# Reviewing a minibinder's interface with a DUF1398 protein

Target, a bacterial DUF1398 domain-containing protein: MNNEQEAAMRECAAGSLTGTLTFPEIIGRLASQGVERYHADYSRQETTYYLANGESLVVPVPHPDHETAVPFSTAEVEAAVRQSQRNEHSYLDFVRKTMAAGCVGYFVQITGRQVQYFGRNGEVHVERFPS

Starting minibinder: DPEELFEKFYEAKKKGKSPSDIIELLKAILKVLAEAIEKGGGSGKAYRYIAYLEMFAYSIQSYFKNNKDKLSKDDRAKVKKLLSSVYDELDKNR

This is the structural model for those sequences.
């Protein structure tokens, strides 16, 4: 993993948190650097970026401590995703709302062109990239 | 509260606030984070606020890179000084 790859990962994490980069910008930059997928872990307050060769980088991404609901609500996760797509709330709002919907984190599958949102009991809500 | 100031930064960016207004907000965020880190000294809360400071550093870098054509010479100097202050604060907590 070279310095340019690491810088892109750290810059994308910060840009997501602060709203200074859009999701398409993040995906484009990470894809151009060979990032295959990344995982936001709400419990660890970390995002892990994975290269196709198996190398990875963990970036701390803080958020306030919130309770994660026991039941997983696909409808509430979807509503929060739509608010993000419409630029109606911040990333910290998104984290709070998805935790309240029972979400523990998500995988962005750059190569796979989808986002997988996970619940506490293995529930999964999938949001596919536009064709 | 540092999280509240990040929300204000998000709103300011969304509203298209001037570079000068954005720089002043970033200065306020640094002050709040520095105070929160000092109060939390050595605790788990301090770790979280240090992580916010690192994200803040990368966000300032991104802002400068993405807005350099819109920044006056004076504003560019302010951004560089602000970034230097952020790194100084990070060094105190290593």
């Amino acid at each position: 993993m070279n310095n340019e790859q690491e810088a892109a990962m750290r810059e994308c994490a910060a840009g997501s948190l602060t709203g200074t980069l859009t999701f398409p910008e993040i995906i484009g930059r990470l894809a151009s650097q060979g990032v295959e997928r990344y995982h936001a872990d709400y419990s660890r307050q970390e995002t892990t970026y994975y290269l196709a060769n198996g190398e990875s980088l963990v970036v701390p991404v803080p958020h306030p401590d919130h309770e994660t609901a026991v039941p997983f609500s696909t409808a509430e996760v979807e509503a929060a995703v739509r608010q993000s797509q419409r630029n109606e709330h911040s990333y910290l709002d998104f984290v709070r709302k998805t935790m309240a919907a029972g979400c523990v984190g998500y995988f962005v599958q750059i190569t796979g062109r989808q986002v997988q949102y996970f619940g506490r009991n293995g529930e999964v809500h999938v949001e596919r990239f536009p064709s | 509260d540092p999280e509240e100031l990040f929300e204000k930064f998000y709103e300011a960016k969304k509203k298209g606030k001037s570079p000068s207004d954005i720089i002043e907000l970033l200065k306020a965020i640094l002050k709040v984070l520095a105070e929160a880190i000092e109060k939390g000294g050595g605790s788990g809360k301090a770790y979280r606020y240090i992580a916010y400071l690192e994200m803040f550093a990368y966000s300032i870098q991104s802002y400068f890179k993405n807005n350099k054509d819109k920044l006056s010479k004076d504003d560019r100097a302010k951004v560089k000084k602000l970034l230097s202050s952020v790194y100084d604060e990070l060094d105190k907590n290593r």

The site spanned the target's helical stretch from Arg10 to Thr18, the loop after it, and patches around Pro62 and Asn87 to Arg96. The binder met it with helices 1 and 3. All structures and binding changes here were computed, not measured.

Each design was made from, and compared with, the template, meaning the best design so far. Mutated residues are always the binder's, and the residues they touch are the target's.

## The Thr18 and Pro62 patches

The first design put methionine in place of Phe9, which packed on target Thr18 and Thr20, and lysine in place of Arg48, which grazed the Pro62 loop. Predicted binding was essentially unchanged, and the starting design remained the template. Lys48 formed a salt bridge with Asp65 and a hydrogen bond to the His63 backbone, perhaps offsetting Met9's looser packing.

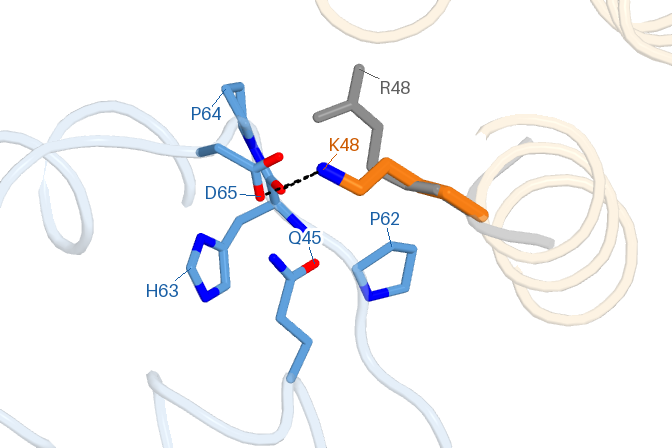
Lysine in place of Arg48 near target Gln45 and Pro62 to Asp65, with the old side chain gray, the new one orange and the target blue. In every panel, a dashed line is a polar contact in that particular model; only those that persist from model to model count as bonds in the text.

Next came leucine in place of Lys13, which lay on target Thr20, and glycine in place of Ser59, which hydrogen-bonded to Thr18. The pair was predicted to boost binding and became the template. Leu13 covered Gly19 and Thr20, while Gly59 made little contact. An uncharged side chain may suit this loop, and glycine may have made room for it.

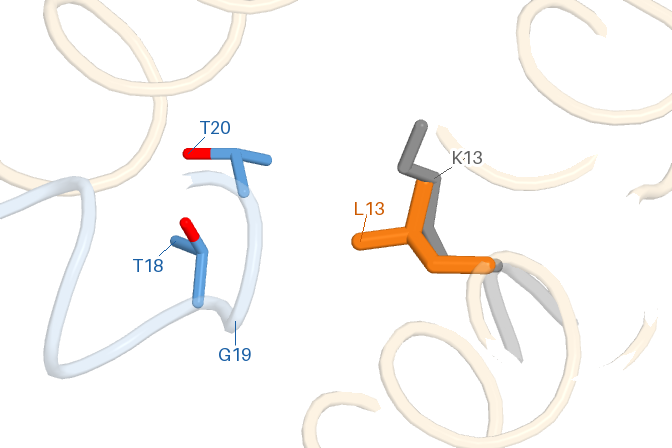
Leucine in place of Lys13, beside target Thr18, Gly19 and Thr20.

The third design had isoleucine in place of Phe6, valine in place of both Arg48 and Tyr52, and tryptophan in place of Met55. The old residues together covered target Ala13, Ala14, Leu17, Thr18, Pro62 and Leu92, and Arg48 now paired with Asp65. Predicted affinity was far lower. No reliable complex emerged, leaving the cause uncertain.

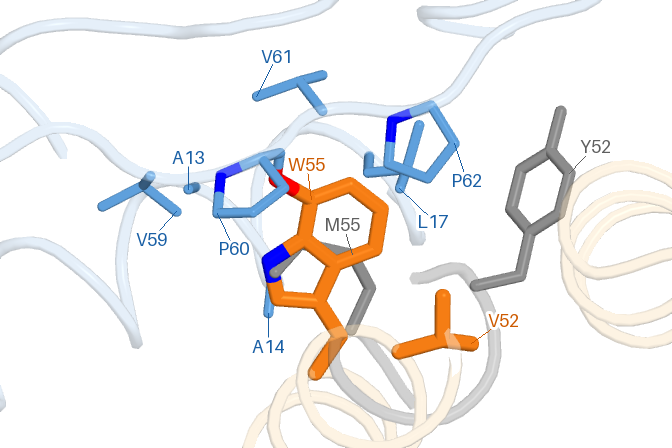
Tryptophan in place of Met55 and valine in place of Tyr52, with target Ala13, Ala14, Leu17 and Val59 to Pro62.

Leucine in place of Phe6, which packed on target Leu17, Thr18 and Leu92, was tried with valine in place of Ser62, which brushed Thr20, Leu21 and Arg29. This gave a predicted gain, and both were kept. Leu6 retained the ring's partners, while Val62 packed on Glu11, Thr20 and Leu21, plausibly burying more nonpolar surface than serine could.

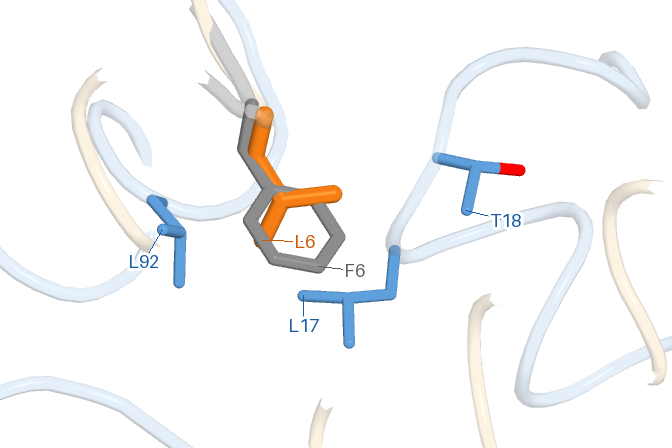
Leucine in place of Phe6, among target Leu17, Thr18 and Leu92.

Another design placed asparagine at Glu7, leucine at Phe9, tryptophan at Tyr52 and phenylalanine at Tyr58. The originals touched, respectively, target Ser90, the Thr18 and Thr20 pair, Pro62, and Arg10 with Glu11. A large predicted loss followed. Trp52 reached more of the target, including Leu17 and Leu92, but Leu9 lost Thr20 and Phe58 lost Glu11. Wider contact at one position did not ensure a better fit overall.

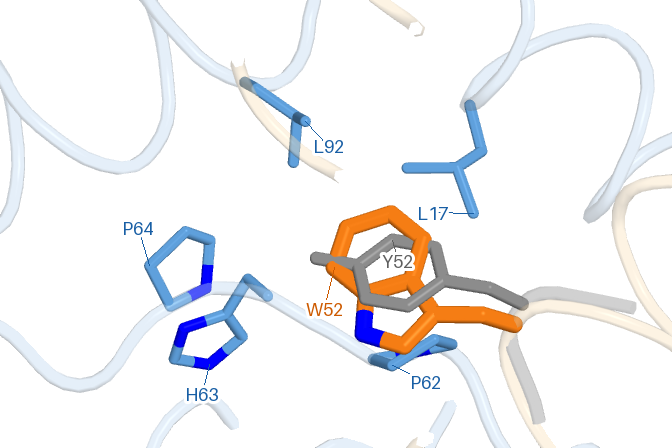
Tryptophan in place of Tyr52, with target Leu17, Pro62 to Pro64 and Leu92.

## The Glu11, Thr20 and Asn87 surfaces

Lysine returned in place of Leu13, on target Thr20, alongside serine in place of Lys65, which formed a salt bridge with Glu11. The combination was predicted to diminish binding. Lys13 gained a hydrogen bond to the Thr18 backbone, but Ser65 had no lasting contact. The missing charge pair, the missing leucine or both could be responsible.

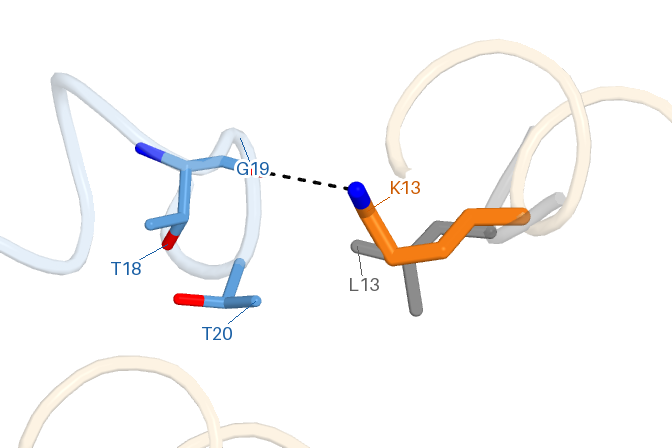
Lysine in place of Leu13, next to target Thr18 to Thr20.

Arginine in place of Glu3, which rested on target Pro64 and Leu92, came with asparagine in place of Tyr10, which packed and hydrogen-bonded along Asn87, His89 and Ser90. Predicted affinity fell sharply. Asn10 bonded to the Thr18 backbone instead, apparently too short to reach tyrosine's partners, and Arg3 brought positive charge near Arg96.

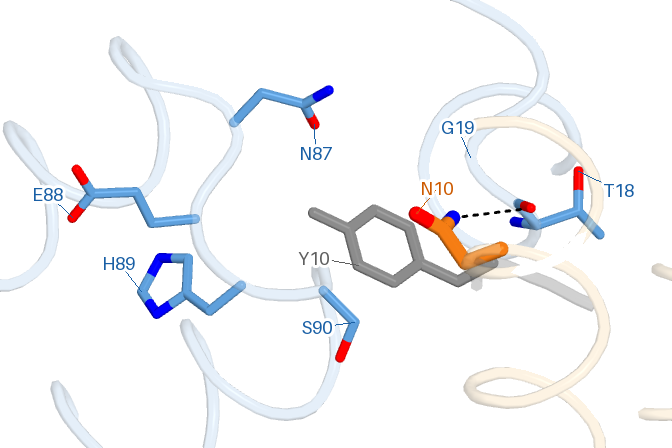
Asparagine in place of Tyr10, with target Thr18, Gly19 and Asn87 to Ser90.

The eighth design carried lysine in place of both Glu7 and Glu24, asparagine in place of Ala51, and leucine in place of Met55. Glu7 had bonded to target Ser90 but sat near the like-charged Asp93, and Glu24 had no steady partner. Ala51 touched Pro62, and Met55 touched Ala14, Leu17 and Pro62. Predicted affinity was higher, making this the template.

Lys7 turned a likely repulsion into a salt bridge with Asp93, although Arg96 was close. Asn51 added Pro60, and Leu55 fitted against nonpolar Ala13, Ala14, Leu17 and Val61. Lys24 stayed off the interface, and binder Leu6 loosened its packing. Charge matching and hydrophobic fit may both have helped.

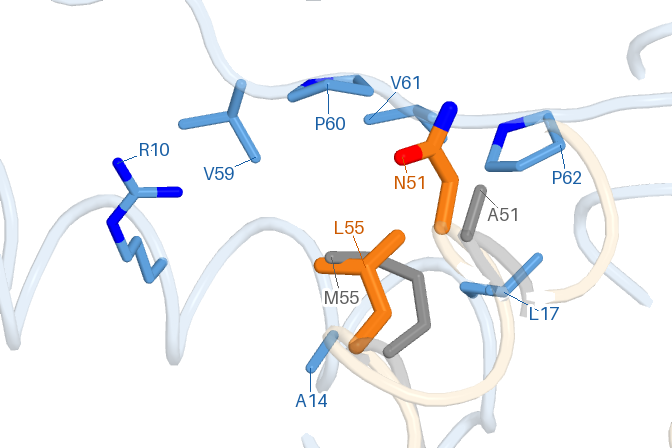
Leucine in place of Met55 and asparagine in place of Ala51, with target Ala14, Leu17 and Val59 to Pro62.

## Around Leu17 and Leu21

Alanine in place of Glu3 and glutamine in place of Leu6 were combined with phenylalanine in place of both Tyr52 and Tyr58. Glu3 lay on target Pro64 and Leu92, Leu6 grazed Thr18 and Leu92, Tyr52 covered Leu17 and Pro62, and Tyr58 met Arg10 and Glu11. The predicted loss was large. Gln6 gained hydrogen bonds and Phe52 reached Leu92, but Ala3 lost Leu92 and Phe58 lost Glu11. The tyrosine hydroxyls may matter, though neither was tested alone.

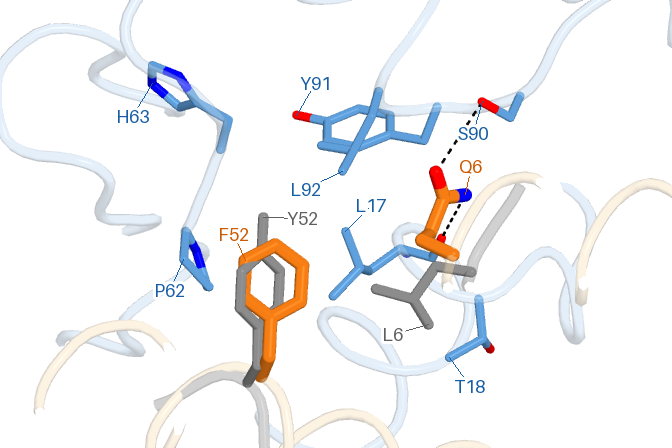
Phenylalanine in place of Tyr52 and glutamine in place of Leu6, near target Leu17, Pro62, Ser90 and Leu92.

Glutamate in place of Tyr58, on target Arg10 and Glu11, accompanied phenylalanine in place of Val62, on Glu11, Thr20 and Leu21. Together they were predicted to diminish binding greatly. Glu58 set one acid beside another at Glu11. Phe62 turned to Leu21 and Arg29, perhaps too bulky for valine's place, and binder Asn66 lost its bond to the Thr20 backbone.

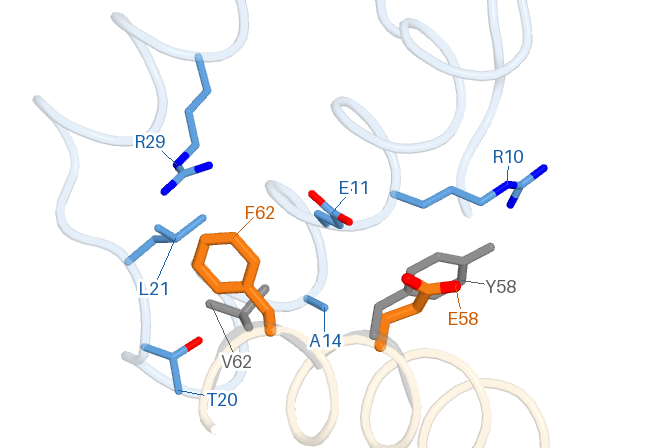
Phenylalanine in place of Val62 and glutamate in place of Tyr58, with target Arg10, Glu11, Thr20, Leu21 and Arg29.

The next design put aspartate at Leu6, leucine at Lys14, lysine at Arg48 and histidine at Gln61. Lys14 had bonded to the target's Asn87 backbone and Arg48 had packed on Pro62, while the other two made only light contact. Predicted affinity was much lower. The binder took a different pose, with none of the new residues steadily engaged. Charge beside a nonpolar patch or the lost backbone bond might have displaced it.

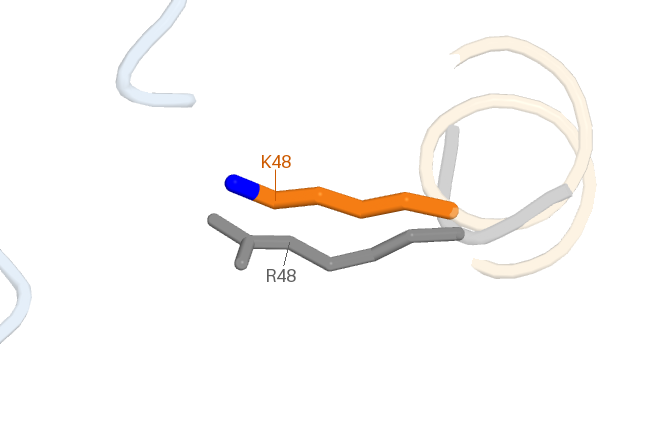
Lysine in place of Arg48, with the old binder overlaid on the new pose and no target residue near enough to draw.

Methionine in place of Glu3, on target Pro64 and Leu92, was paired with arginine in place of Tyr52, on Leu17 and Pro62. The outcome was a steep predicted loss. There was no dependable pose to inspect, but arginine's charge is probably ill suited to that hydrophobic surface.

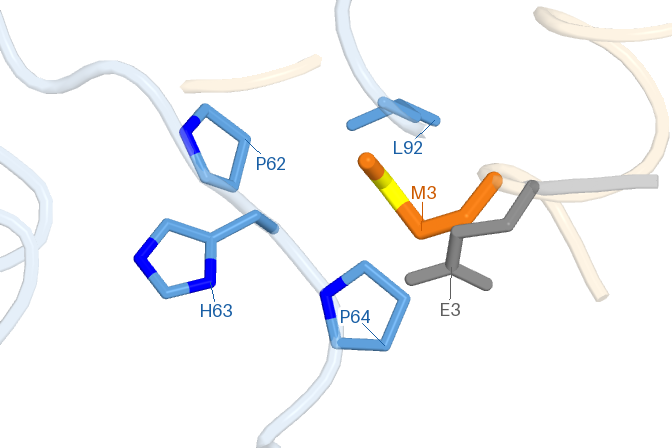
Methionine in place of Glu3, with target Pro62 to Pro64 and Leu92.

## The two ends of helix 3

Glutamate in place of Arg48, which packed on target Pro62, came with arginine in place of Asn66, which bonded to the Thr20 backbone. These were predicted to diminish binding. Arg66 kept that bond and added a salt bridge with Glu25, but Glu48 scarcely reached Pro62 and binder Val62 slipped off Thr20. The lost packing may have outweighed the charge pair.

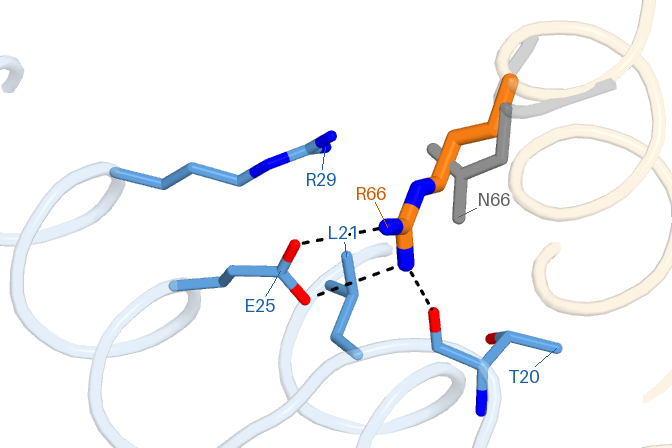
Arginine in place of Asn66, beside target Thr20, Leu21, Glu25 and Arg29.

A further design placed serine at Lys14, aspartate at Asn51, threonine at Val62 and lysine at Asn66. The originals touched, in turn, target Asn87, Pro60 with Pro62, the patch around Leu21, and Thr20. Predicted affinity was lower. Asp51 kept its packing and Lys66 paired with Glu25, but Ser14 lost the Asn87 bond and Thr62 lost Glu11. Again the new salt bridge seemed insufficient compensation.

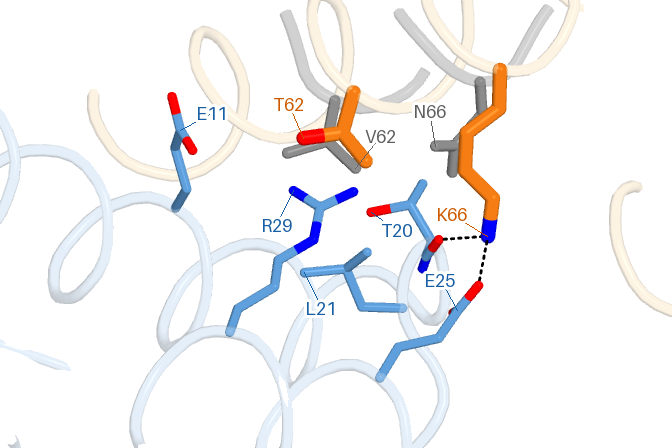
Threonine in place of Val62 and lysine in place of Asn66, with target Glu11, Thr20, Leu21 and Glu25.

## Helix 1 and the Pro62 loop

Leucine in place of Glu3, on target Pro64 and Leu92, was tried with glutamate in place of Leu13, on Thr20. A large predicted loss resulted. The model could not place the binder confidently, so contacts offered no explanation.

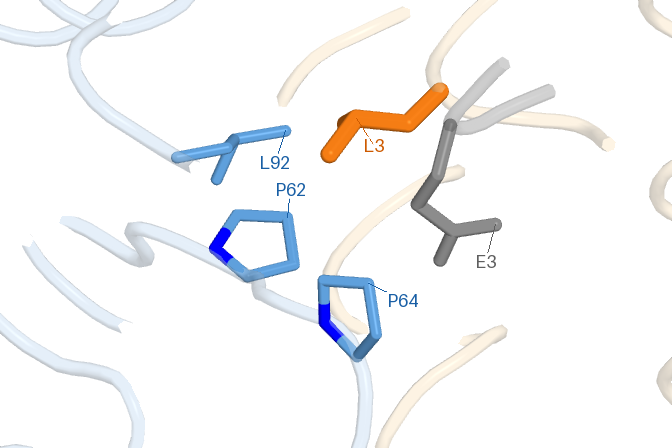
Leucine in place of Glu3, with target Pro62, Pro64 and Leu92.

Methionine in place of Tyr10, with its network on target Asn87, His89 and Ser90, was joined by lysine in place of Arg48, on Pro62. Predicted affinity dropped steeply. Met10 packed on Gly19 and Ser90 without hydrogen bonds, whereas Lys48 bonded to His63 and Asp65. Since Lys48 had been tolerated in the first design, losing tyrosine was the likelier cause.

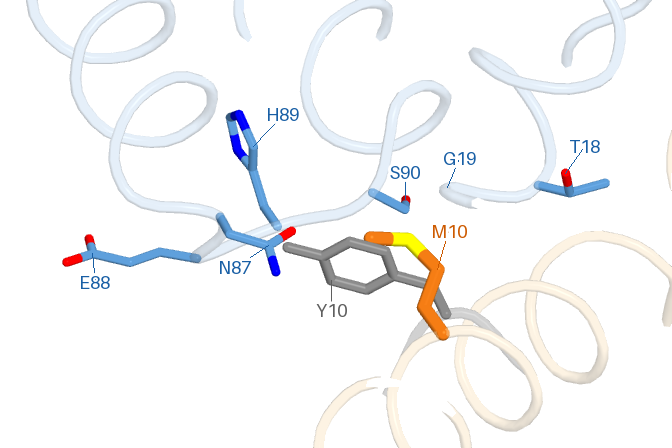
Methionine in place of Tyr10, near target Gly19 and Asn87 to Ser90.

Glutamate in place of Tyr52, which covered target Leu17 and Pro62, came with serine in place of Val62, which covered Glu11, Thr20 and Leu21. The pair was predicted to diminish binding severely. No trustworthy pose was found, possibly because two hydrophobic contacts became polar at once.

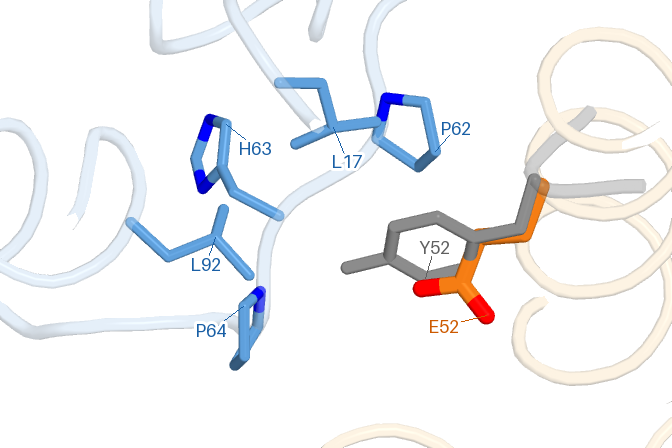
Glutamate in place of Tyr52, with target Leu17, Pro62 to Pro64 and Leu92.

Phenylalanine in place of Glu3, on target Pro64 and Leu92, was combined with threonine in place of Phe9, on Thr18 and Thr20. This gave a predicted loss. Phe3 extended its packing to Pro62 and His63, but Thr9 lost contact and binder Leu13 left Thr20. Helix 1 may have traded one hold for a poorer one.

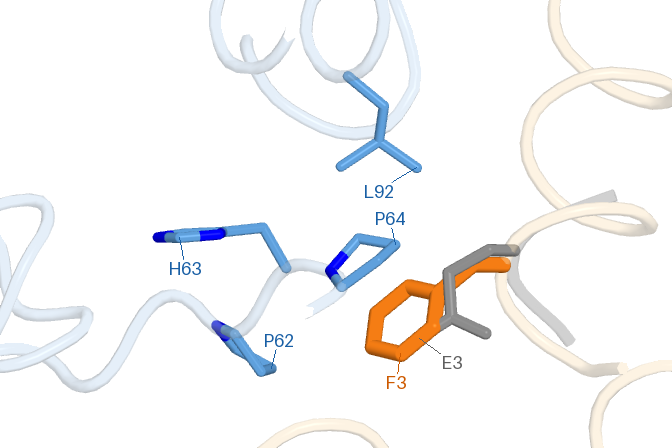
Phenylalanine in place of Glu3, against target Pro62 to Pro64 and Leu92.

Another design put leucine at Glu3, alanine at Leu6, isoleucine at Phe9 and serine at Tyr10, whose partners included target Pro64, Leu92, Thr18, Thr20 and the Asn87 loop. Predicted affinity was far lower. The pose shifted, Ser10 bonded to the Thr18 backbone, and binder Lys7 and Lys14 lost their links to Asp93 and Asn87. Without its aromatic rings, helix 1 probably lost its seating.

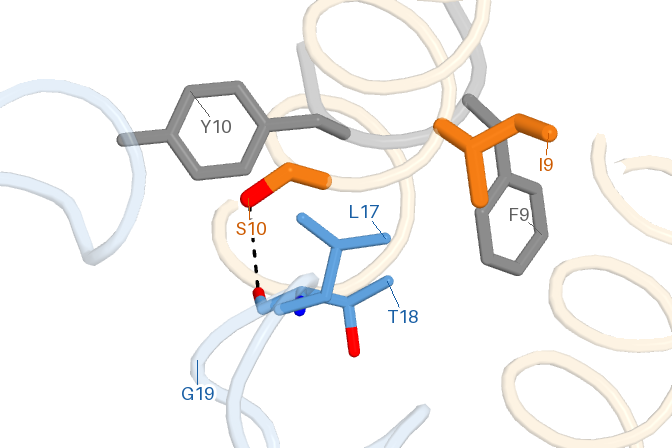
Serine in place of Tyr10 and isoleucine in place of Phe9, near target Leu17 to Gly19, with the old binder overlaid on the new pose.

## What the target wants

The eighth design was the best overall, with a confidently modelled interface and far higher predicted affinity than the start. It carried Leu6, Lys7, Leu13, Lys24, Asn51, Leu55, Gly59 and Val62.

Final minibinder: DPEELLKKFYEALKKGKSPSDIIKLLKAILKVLAEAIEKGGGSGKAYRYINYLELFAYGIQVYFKNNKDKLSKDDRAKVKKLLSSVYDELDKNR

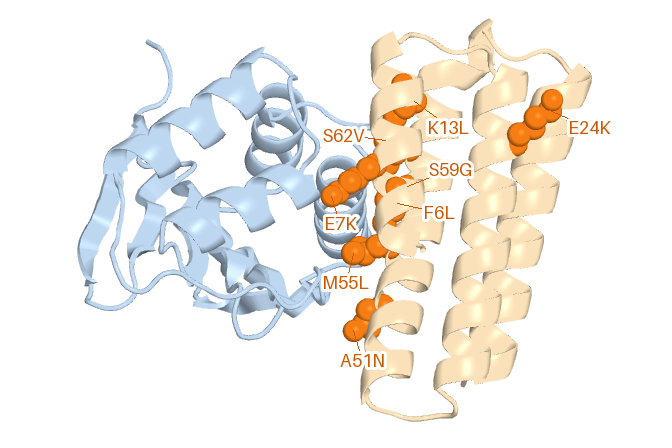
The final complex, with the target pale blue, the binder pale orange and side chains that differ from the start as orange spheres.

The predictions favor tyrosine at binder position 10, hydrogen-bonded to the target's Asn87 loop, and at 52, over Leu17 and Pro62. Every design that replaced either had a large predicted loss, though mutations always came in groups. They also favor keeping binder Phe9 on target Thr18 and Thr20, Tyr58 on Arg10 and Glu11, and Glu3 on Pro64 and Leu92.

Moderately sized aliphatic residues appear to suit binder positions 13, 55 and 62, with little bulk needed at 59. Lysines at 7 and 65 complement target Asp93 and Glu11, and lysine at 14 reaches the Asn87 backbone. The predictions argue against charge on the Leu17 patch, an acid beside Glu11, and giving up established packing for a peripheral salt bridge.